# Side-chain changes in a minibinder against adenylate kinase

The binder covered a surface made up of a glycine-rich loop, neighbouring helices and short strands, where several arginines lay beside exposed hydrophobic side chains. The target was a putative adenylate kinase from Metakinetoplastina, and the binder was a three-helix protein of 66 residues.

Target sequence: MKVIFLGPPGCGKGTQSPFVAKRYDICHLSTGDMLREAVEKKTEYGLKAKSVMDVGGLVSDDIVFGIVKESIKQPRCKNGYLLDGYPRTLRQAEMMEEAGEKVNKVIHFDAPDDVIISRVSGRWLHRASGRIYHEVFCPPKVRGLDDVTSEPLIQRPDDRKEVVEKRLVGYHRQTKPLIDYYRARGVLATLDATQSVNVVRESLRRVLDPVARLIGAKIHGN

Starting binder sequence: MSERERREALLEEIQRVAEESDDPARLARLVFAFVEEFGESDQVDAAYDHLLAFRERMAEERRRRQ

Modelled complex:
Amino acid sequence: MKVIFLGPPGCGKGTQSPFVAKRYDICHLSTGDMLREAVEKKTEYGLKAKSVMDVGGLVSDDIVFGIVKESIKQPRCKNGYLLDGYPRTLRQAEMMEEAGEKVNKVIHFDAPDDVIISRVSGRWLHRASGRIYHEVFCPPKVRGLDDVTSEPLIQRPDDRKEVVEKRLVGYHRQTKPLIDYYRARGVLATLDATQSVNVVRESLRRVLDPVARLIGAKIHGN
Amino acid sequence: MSERERREALLEEIQRVAEESDDPARLARLVFAFVEEFGESDQVDAAYDHLLAFRERMAEERRRRQ
């Protein structure tokens, strides 16, 4: 079974990917992991990507697709794959189709920008103790201060609101056309990513179980 | 174990503890360890989502007792 996840940062793709990978006995392939592994194993396209990145360049669509083709041939992907973060552009999706790589389903994780921003930029921590807070879901007694020590809380640089907003702009510009592309091909399923982890998991099962049964793919667990 | 395998194993443990434990301190330590070692990973959001799911479960259990 061949699945693509589409969605903005912080929407829950990474939360749900282990469930899908285990249930259908498919490999989870994220763009970052594929690139890192290809470089480490010194594959043909891993070496090409490394030489471009070593001089501060952007890896071409041809090189990225080469890494994807190498990755999907791994033994752990023998029953299919879950692609996460690829394709990111309409051109990359077209390259897959031109090469005859057809997916069974594309899952679109739909959530408003303000929900994503609140989830990610509301996260704070006290480094010395490992205590974790969220402005909405697990707030400190006093804003910005650890409950035990009264020391200032810190935020990961990537969790800053302006950083999240910039990532969302990029997402909407590059990934939005993919939704229309896959909808026109009859493989798109849109899920409400604002729901709880368990509700989203059940929605995925309802979409993907029929697909797995239709193609004779494995289904593990209940 | 590769870095990916260690990351996936820790995330699975976070999920299990979030679903099965009543110990918020244990979950917080696991999530913090994930953020410390794998803070650059795009799966950091998943670790936080399990913390949110734990809070929702604890709140639901509290409502049932009232």

All structures and binding effects described here were predicted by computation, and none was measured. Each variant was compared with its parent, the best design up to that point.

## 1. R4K, E12K and D45F

The predicted effect of R4K, E12K and D45F was strongly negative. In the parent, Arg4 and Glu12 on helix 1 formed salt bridges with target Glu37 and Lys22. Binder Asp45 on helix 3 paired with target Arg123 and hydrogen-bonded to the target's Gly10 backbone. The variant could not be placed confidently, possibly because charge pairing was lost at positions 12 and 45.

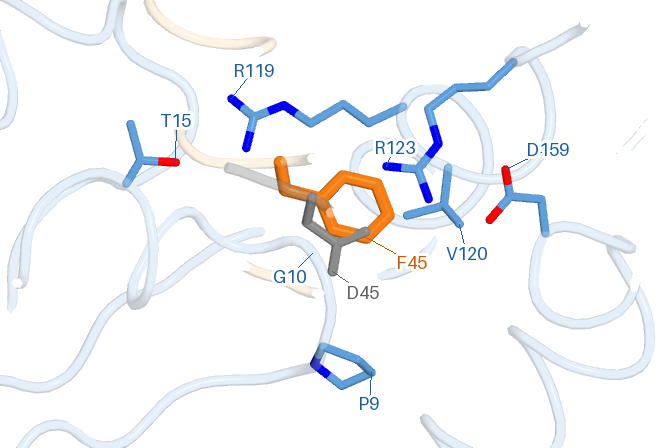
D45F overlaid on the parent's pose near target Gly10 and Arg123, with the old side chain gray, the new one orange and target residues blue. Only one of the repeated predictions is pictured each time, with dashes for its possible hydrogen bonds; the description keeps to bonds found in a majority of the models.

## 2. L11A and G39P

L11A with G39P had a large negative predicted effect. Binder Leu11 had only grazed the target, while the backbone of loop residue Gly39 hydrogen-bonded to target Arg156. No reliable pose emerged. Proline restricts backbone geometry and may have distorted the loop.

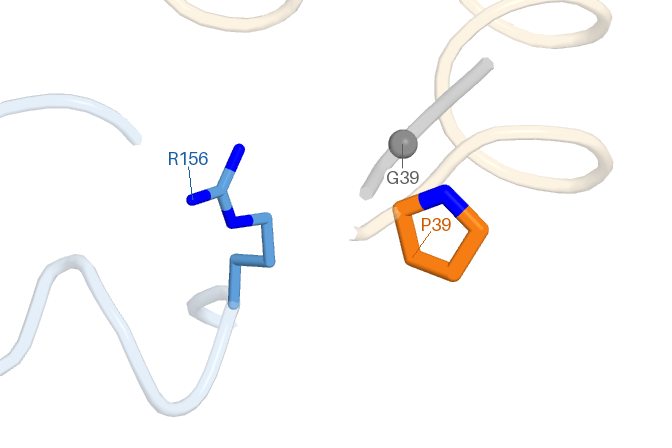
G39P beside target Arg156.

## 3. A28T and V44W

For A28T and V44W, the predicted effect was negative. Binder Ala28 had lightly touched target Gly130 and Ile132, and binder Val44 had rested against target Arg156. Tryptophan may have been too bulky there, although the variant's placement was uncertain.

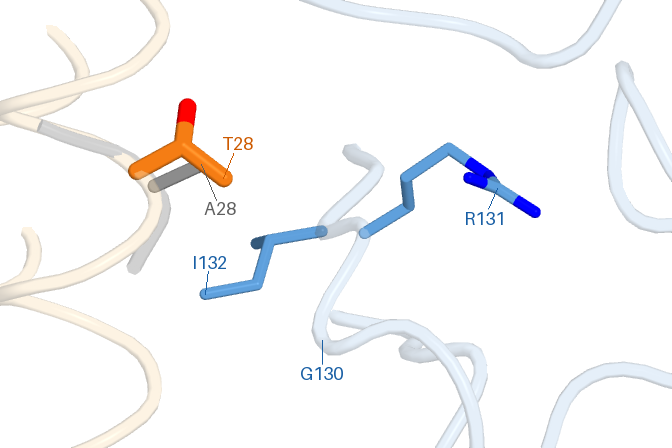
A28T overlaid on the parent's pose near target Gly130, Arg131 and Ile132.

## 4. E19V, V44I and L52R

Together, E19V, V44I and L52R gave a strongly negative predicted effect. They removed the acid paired with target Arg201, enlarged the side chain against target Arg156 and put a charge where leucine had met target Phe137. No dependable complex was obtained to show which mattered.

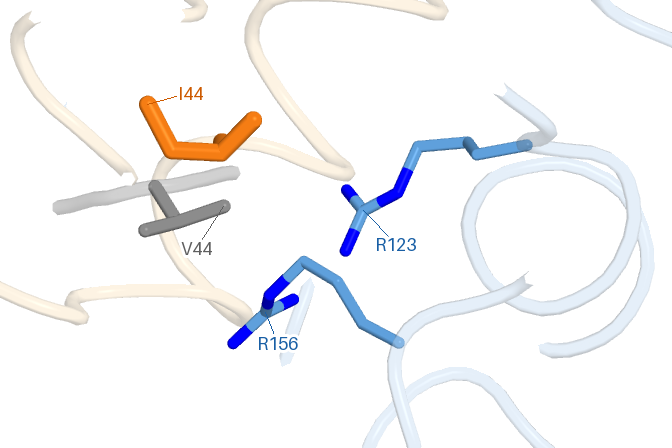
V44I overlaid on the parent's pose near target Arg123 and Arg156.

## 5. R4E, E12T and F32R

The prediction for R4E, E12T and F32R was strongly negative. The parent's salt bridges to target Glu37 and Lys22 depended on the replaced charges, and its Phe32 lay against target Arg127 and Gly130. The new pose was unresolved, but repulsion from target Glu37 and Arg127 was plausible.

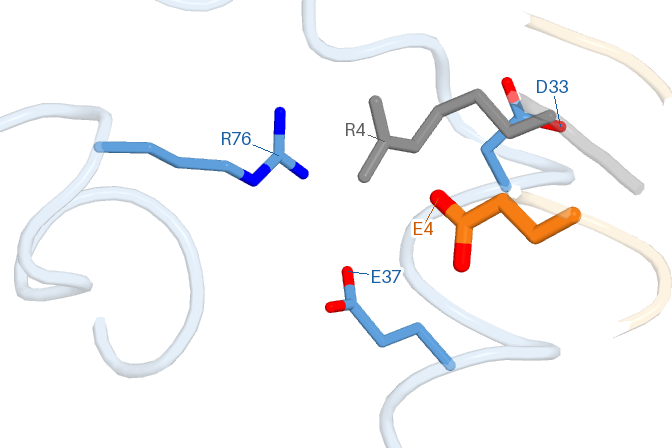
R4E near target Asp33, Glu37 and Arg76.

## 6. V31N and D42S

Combining V31N and D42S had a large negative predicted effect. Binder Val31 on helix 2 had contacted target Ile132, whereas binder Asp42 had no stable partner. A polar amide may have suited that hydrophobic contact poorly, though no trustworthy pose confirmed this.

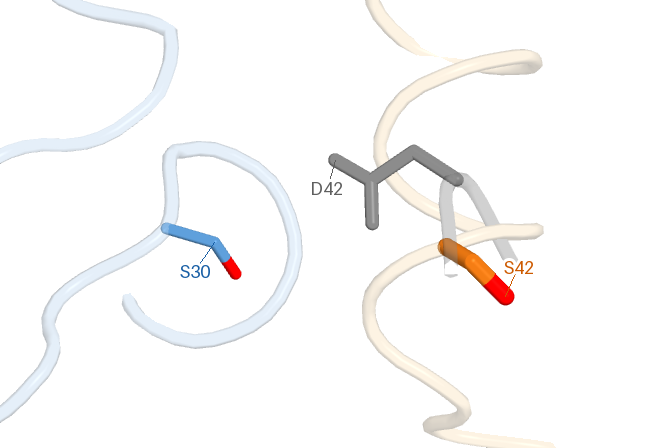
D42S near target Ser30.

## 7. Q15M, E36W and E56V

The predicted effect of Q15M, E36W and E56V was probably negative. Binder Gln15 and Glu56 had been peripheral, but Glu36 had formed a salt bridge with target Arg127 that tryptophan could not reproduce. The variant's position remained uncertain.

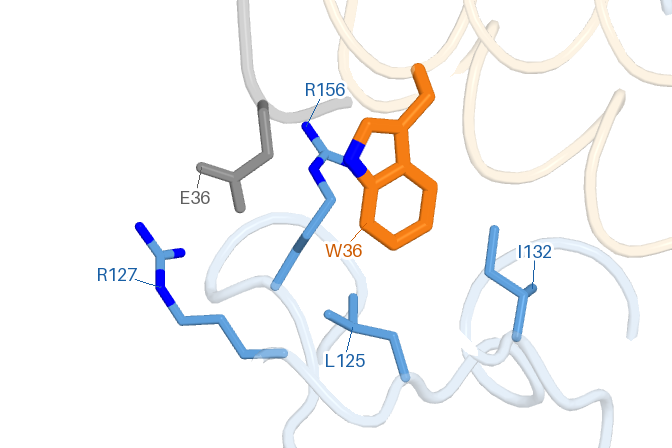
E36W overlaid on the parent's pose near target Leu125 and Arg127.

## 8. R4D, L11Y and Y48D

R4D, L11Y and Y48D were strongly negative in predicted effect. They reversed the charge facing target Glu37, enlarged a marginal residue and removed the ring lying against target Arg123 and Ile132. Without a credible pose, the cause stayed open.

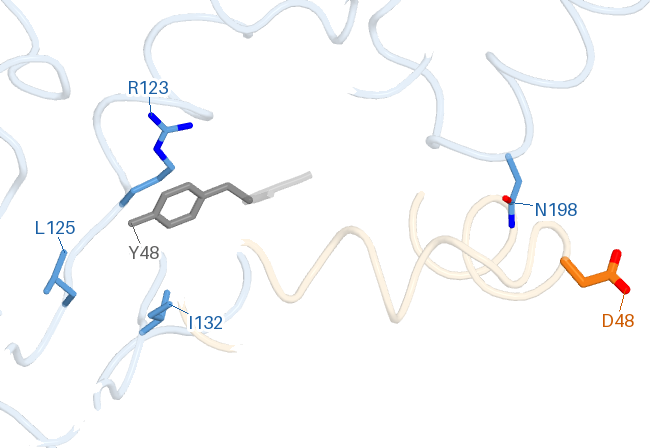
Y48D overlaid on the parent's pose near target Arg123 and Ile132.

## 9. R4P and R7Y

R4P plus R7Y produced a negative predicted effect. The parent's arginines had paired with target Glu37 and Asp33, respectively. Loss of those charges, or proline's disturbance of helix 1, might explain why no clear binding mode was found.

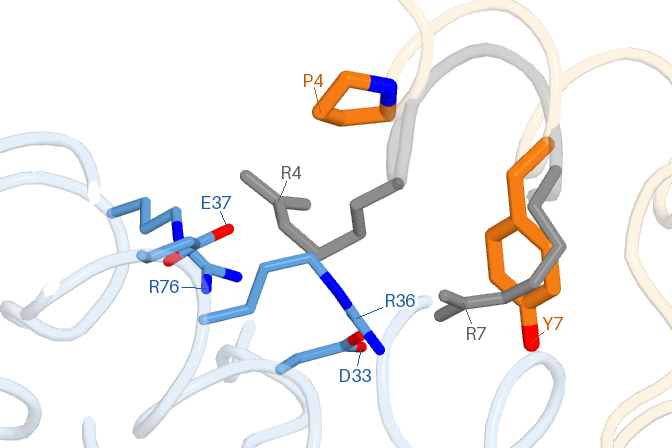
R4P and R7Y overlaid on the parent's pose near target Asp33 and Glu37.

## 10. F32M and E36D

With F32M and E36D, the predicted effect was about neutral. Binder Met32 kept the contacts with target Arg127 and Gly130 and added target Leu125, while binder Asp36 preserved the salt bridge to target Arg127. These conservative changes appeared tolerable, although binder Val31 lost its packing against target Ile132. The starting design remained the parent.

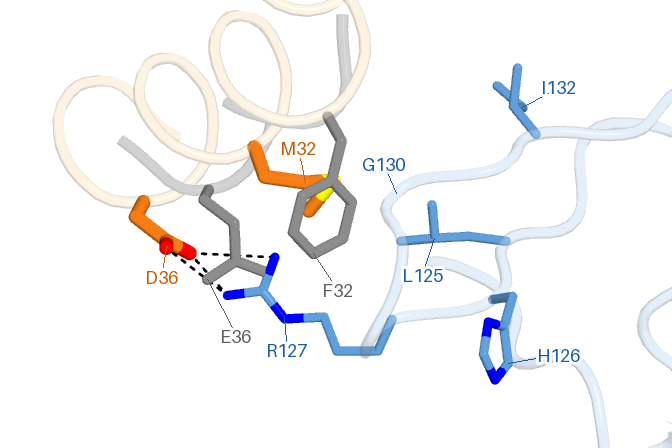
F32M and E36D with target Leu125, Arg127 and Gly130.

## 11. E3W, R55W and A59K

E3W, R55W and A59K had a strongly positive predicted effect and were carried forward. On helix 3, Arg55 had contacted only target Cys138, whereas Trp55 spread across target Ile132, His134, Phe137 and Cys138. The broad indole ring plausibly suited this largely nonpolar patch.

Binder Lys59 reached target Phe137 and hydrogen-bonded to the target's Val136 backbone, where alanine had made no lasting contact. On helix 1, Trp3 lay against target Asp33 and Arg36, replacing a glutamate that scarcely reached the surface. The gain came despite loss of the salt bridge from binder Glu12 to target Lys22, and could not be assigned to any single change.

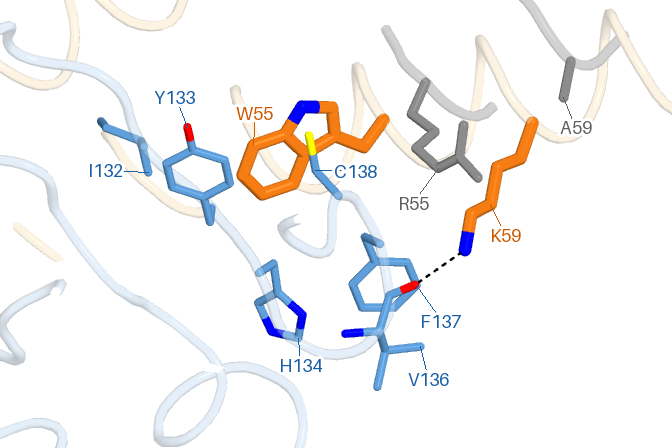
R55W and A59K with target Ile132, His134, Val136, Phe137 and Cys138.

## 12. H50N and L51H

Against the new parent, H50N and L51H had a strongly negative predicted effect. Binder His50 had touched target Thr15, and binder Leu51 had touched target Ile132. The variant lacked a reliable pose, perhaps because a smaller residue at 50 and a more polar one at 51 weakened helix 3's packing.

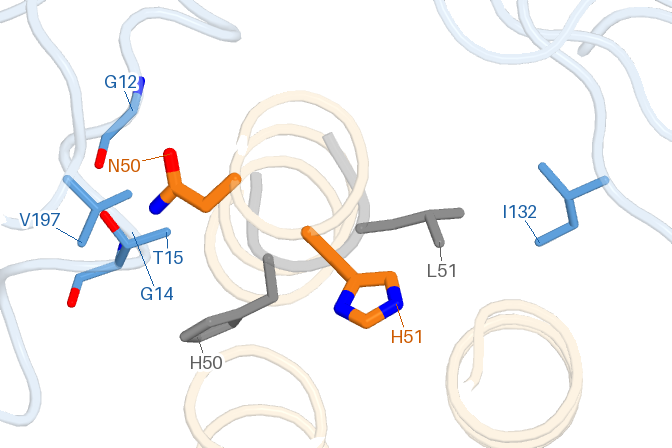
H50N and L51H overlaid on the parent's pose near target Thr15 and Ile132.

## 13. R4Q, D42N and D49Y

For R4Q, D42N and D49Y, the predicted effect was large and negative. Binder Gln4 touched target Asp33 but lacked the salt bridge to target Glu37. Binder Asn42 lost aspartate's hydrogen bonds to target Ser30 and the adjoining backbone. Binder Tyr49 reached target Thr15, Arg119 and Val197 but gave up a hydrogen bond to the target's Gly14 backbone. The added packing apparently did not offset the polar losses.

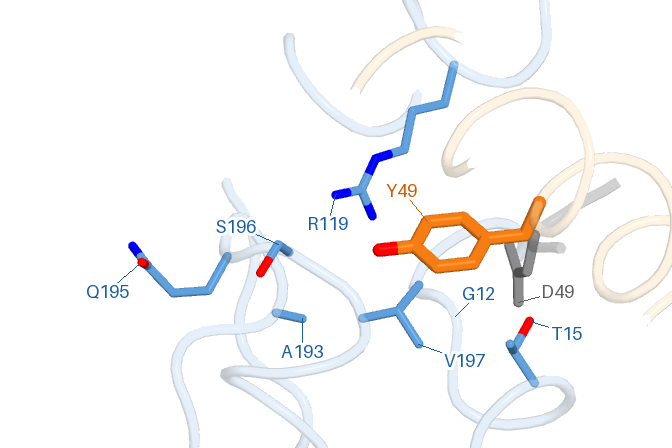
D49Y among target Gly12, Thr15, Arg119 and Val197.

## 14. A28N and H50F

The predicted effect of A28N and H50F was positive, and this variant became the parent. Where alanine had hardly reached the target, binder Asn28 hydrogen-bonded to the backbone of target Gly130 and Ile132, suggesting that a short amide suited this strand. Binder Phe50 retained histidine's contact with target Thr15. The contributions of the two changes were not separated.

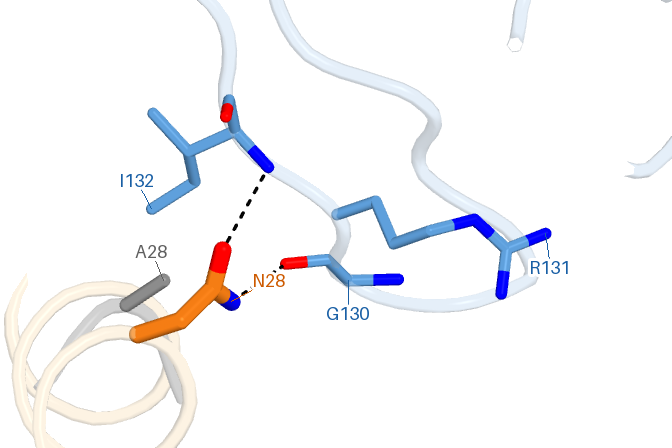
A28N beside target Gly130, Arg131 and Ile132.

## 15. D45E, A46S and L52Q

D45E, A46S and L52Q left predicted binding essentially unchanged and were not kept. Binder Glu45 retained the salt bridge to target Arg123 and added one to target Arg156, but lost the hydrogen bond to target Gly10. Binder Ser46 held target Gly14 but not Thr15, and binder Gln52 preserved leucine's contacts with target Arg119 and Phe137. Gains and losses seemed to balance.

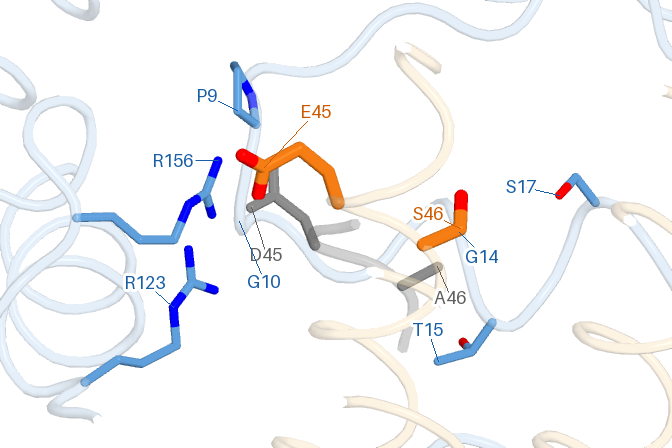
D45E and A46S with target Gly10, Gly14, Arg123 and Arg156.

## 16. R7F, V44I and D49E

Introducing R7F, V44I and D49E had a negative predicted effect. Binder Phe7 could not maintain the salt bridge to target Asp33, and binder Ile44 lost valine's contact with target Arg156. These losses may have outweighed the closer contact of binder Glu49 with target Thr15.

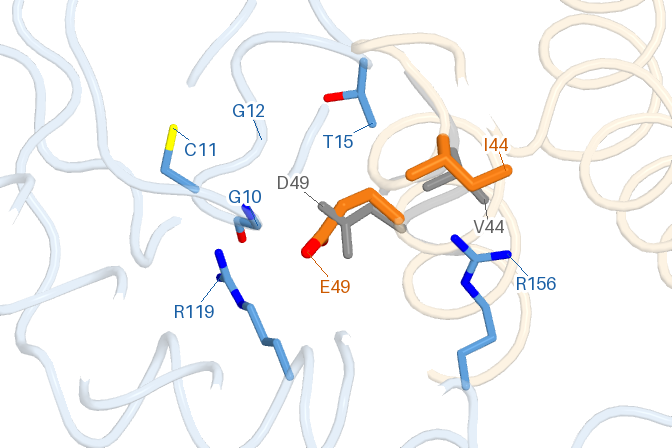
D49E and V44I near target Thr15 and Arg156.

## 17. R7N, F32I and A46Y

R7N, F32I and A46Y yielded a strongly negative predicted effect. Binder Tyr46 reached beyond alanine's site at target Gly14 and Thr15 to hydrogen-bond with target Ser17, His28 and Asp84. However, binder Asn7 lost the salt bridge to target Asp33, and binder Ile32 no longer lay against target Arg127. Binder Asn28 and Gly39 also lost their hydrogen bonds, suggesting that local gains came at the expense of the wider fit.

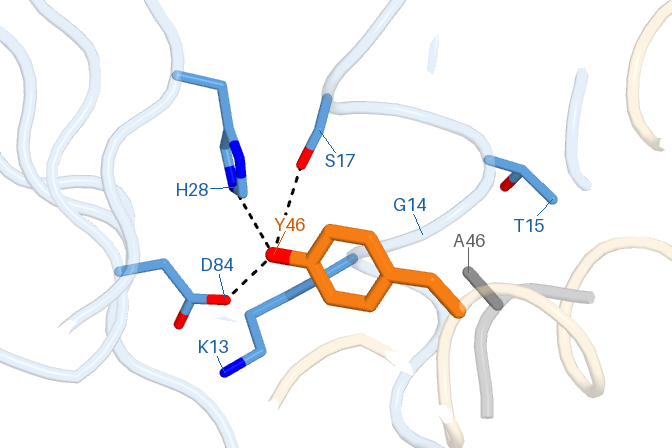
A46Y among target Ser17, His28 and Asp84.

## The resulting design and the target's preferences

The best design was variant 14, which carried E3W, A28N, H50F, R55W and A59K. Relative to the start, their combined predicted effect was strongly positive, and the interface was modelled with confidence.

Final binder sequence: MSWRERREALLEEIQRVAEESDDPARLNRLVFAFVEEFGESDQVDAAYDFLLAFWERMKEERRRRQ

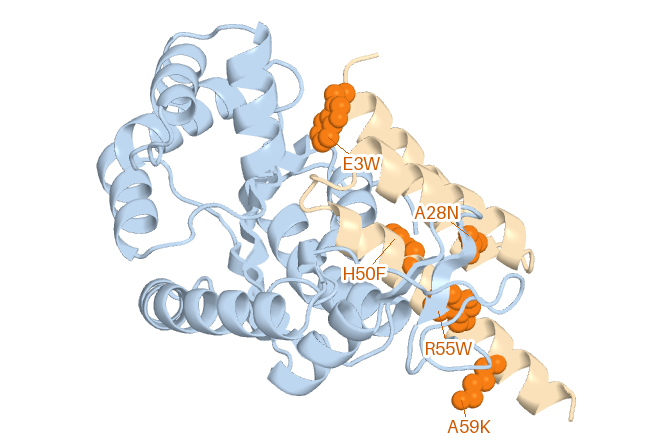
The final complex, with the target pale blue, the binder pale orange and side chains that differ from the start as orange spheres.

The predictions favored hydrophobic coverage of the target from Ile132 to Cys138, supplied by a large aromatic residue at binder position 55 together with binder Val31, Tyr48 and Leu51. A short amide at binder position 28 complemented the nearby target backbone. Aromatic residues at 3 and 50 and lysine at 59 accompanied the gains, although none was tested alone.

Around that patch, the predictions favored matched charges: arginines at binder positions 4 and 7 facing target Glu37 and Asp33, and acids at binder positions 19, 36 and 45 facing target Arg201, Arg127 and Arg123. Either acid appeared acceptable at 36 and 45, as did methionine at 32 and glutamine at 52.

Because changes came in groups, the features to avoid were inferences. They included removing those paired charges, placing polar residues at binder positions 31, 48 or 51, substituting proline for binder Gly39, enlarging binder Val44 and putting a bulky ring at 46 or 49. Overall, the predictions favored added packing that left most of the existing polar network intact.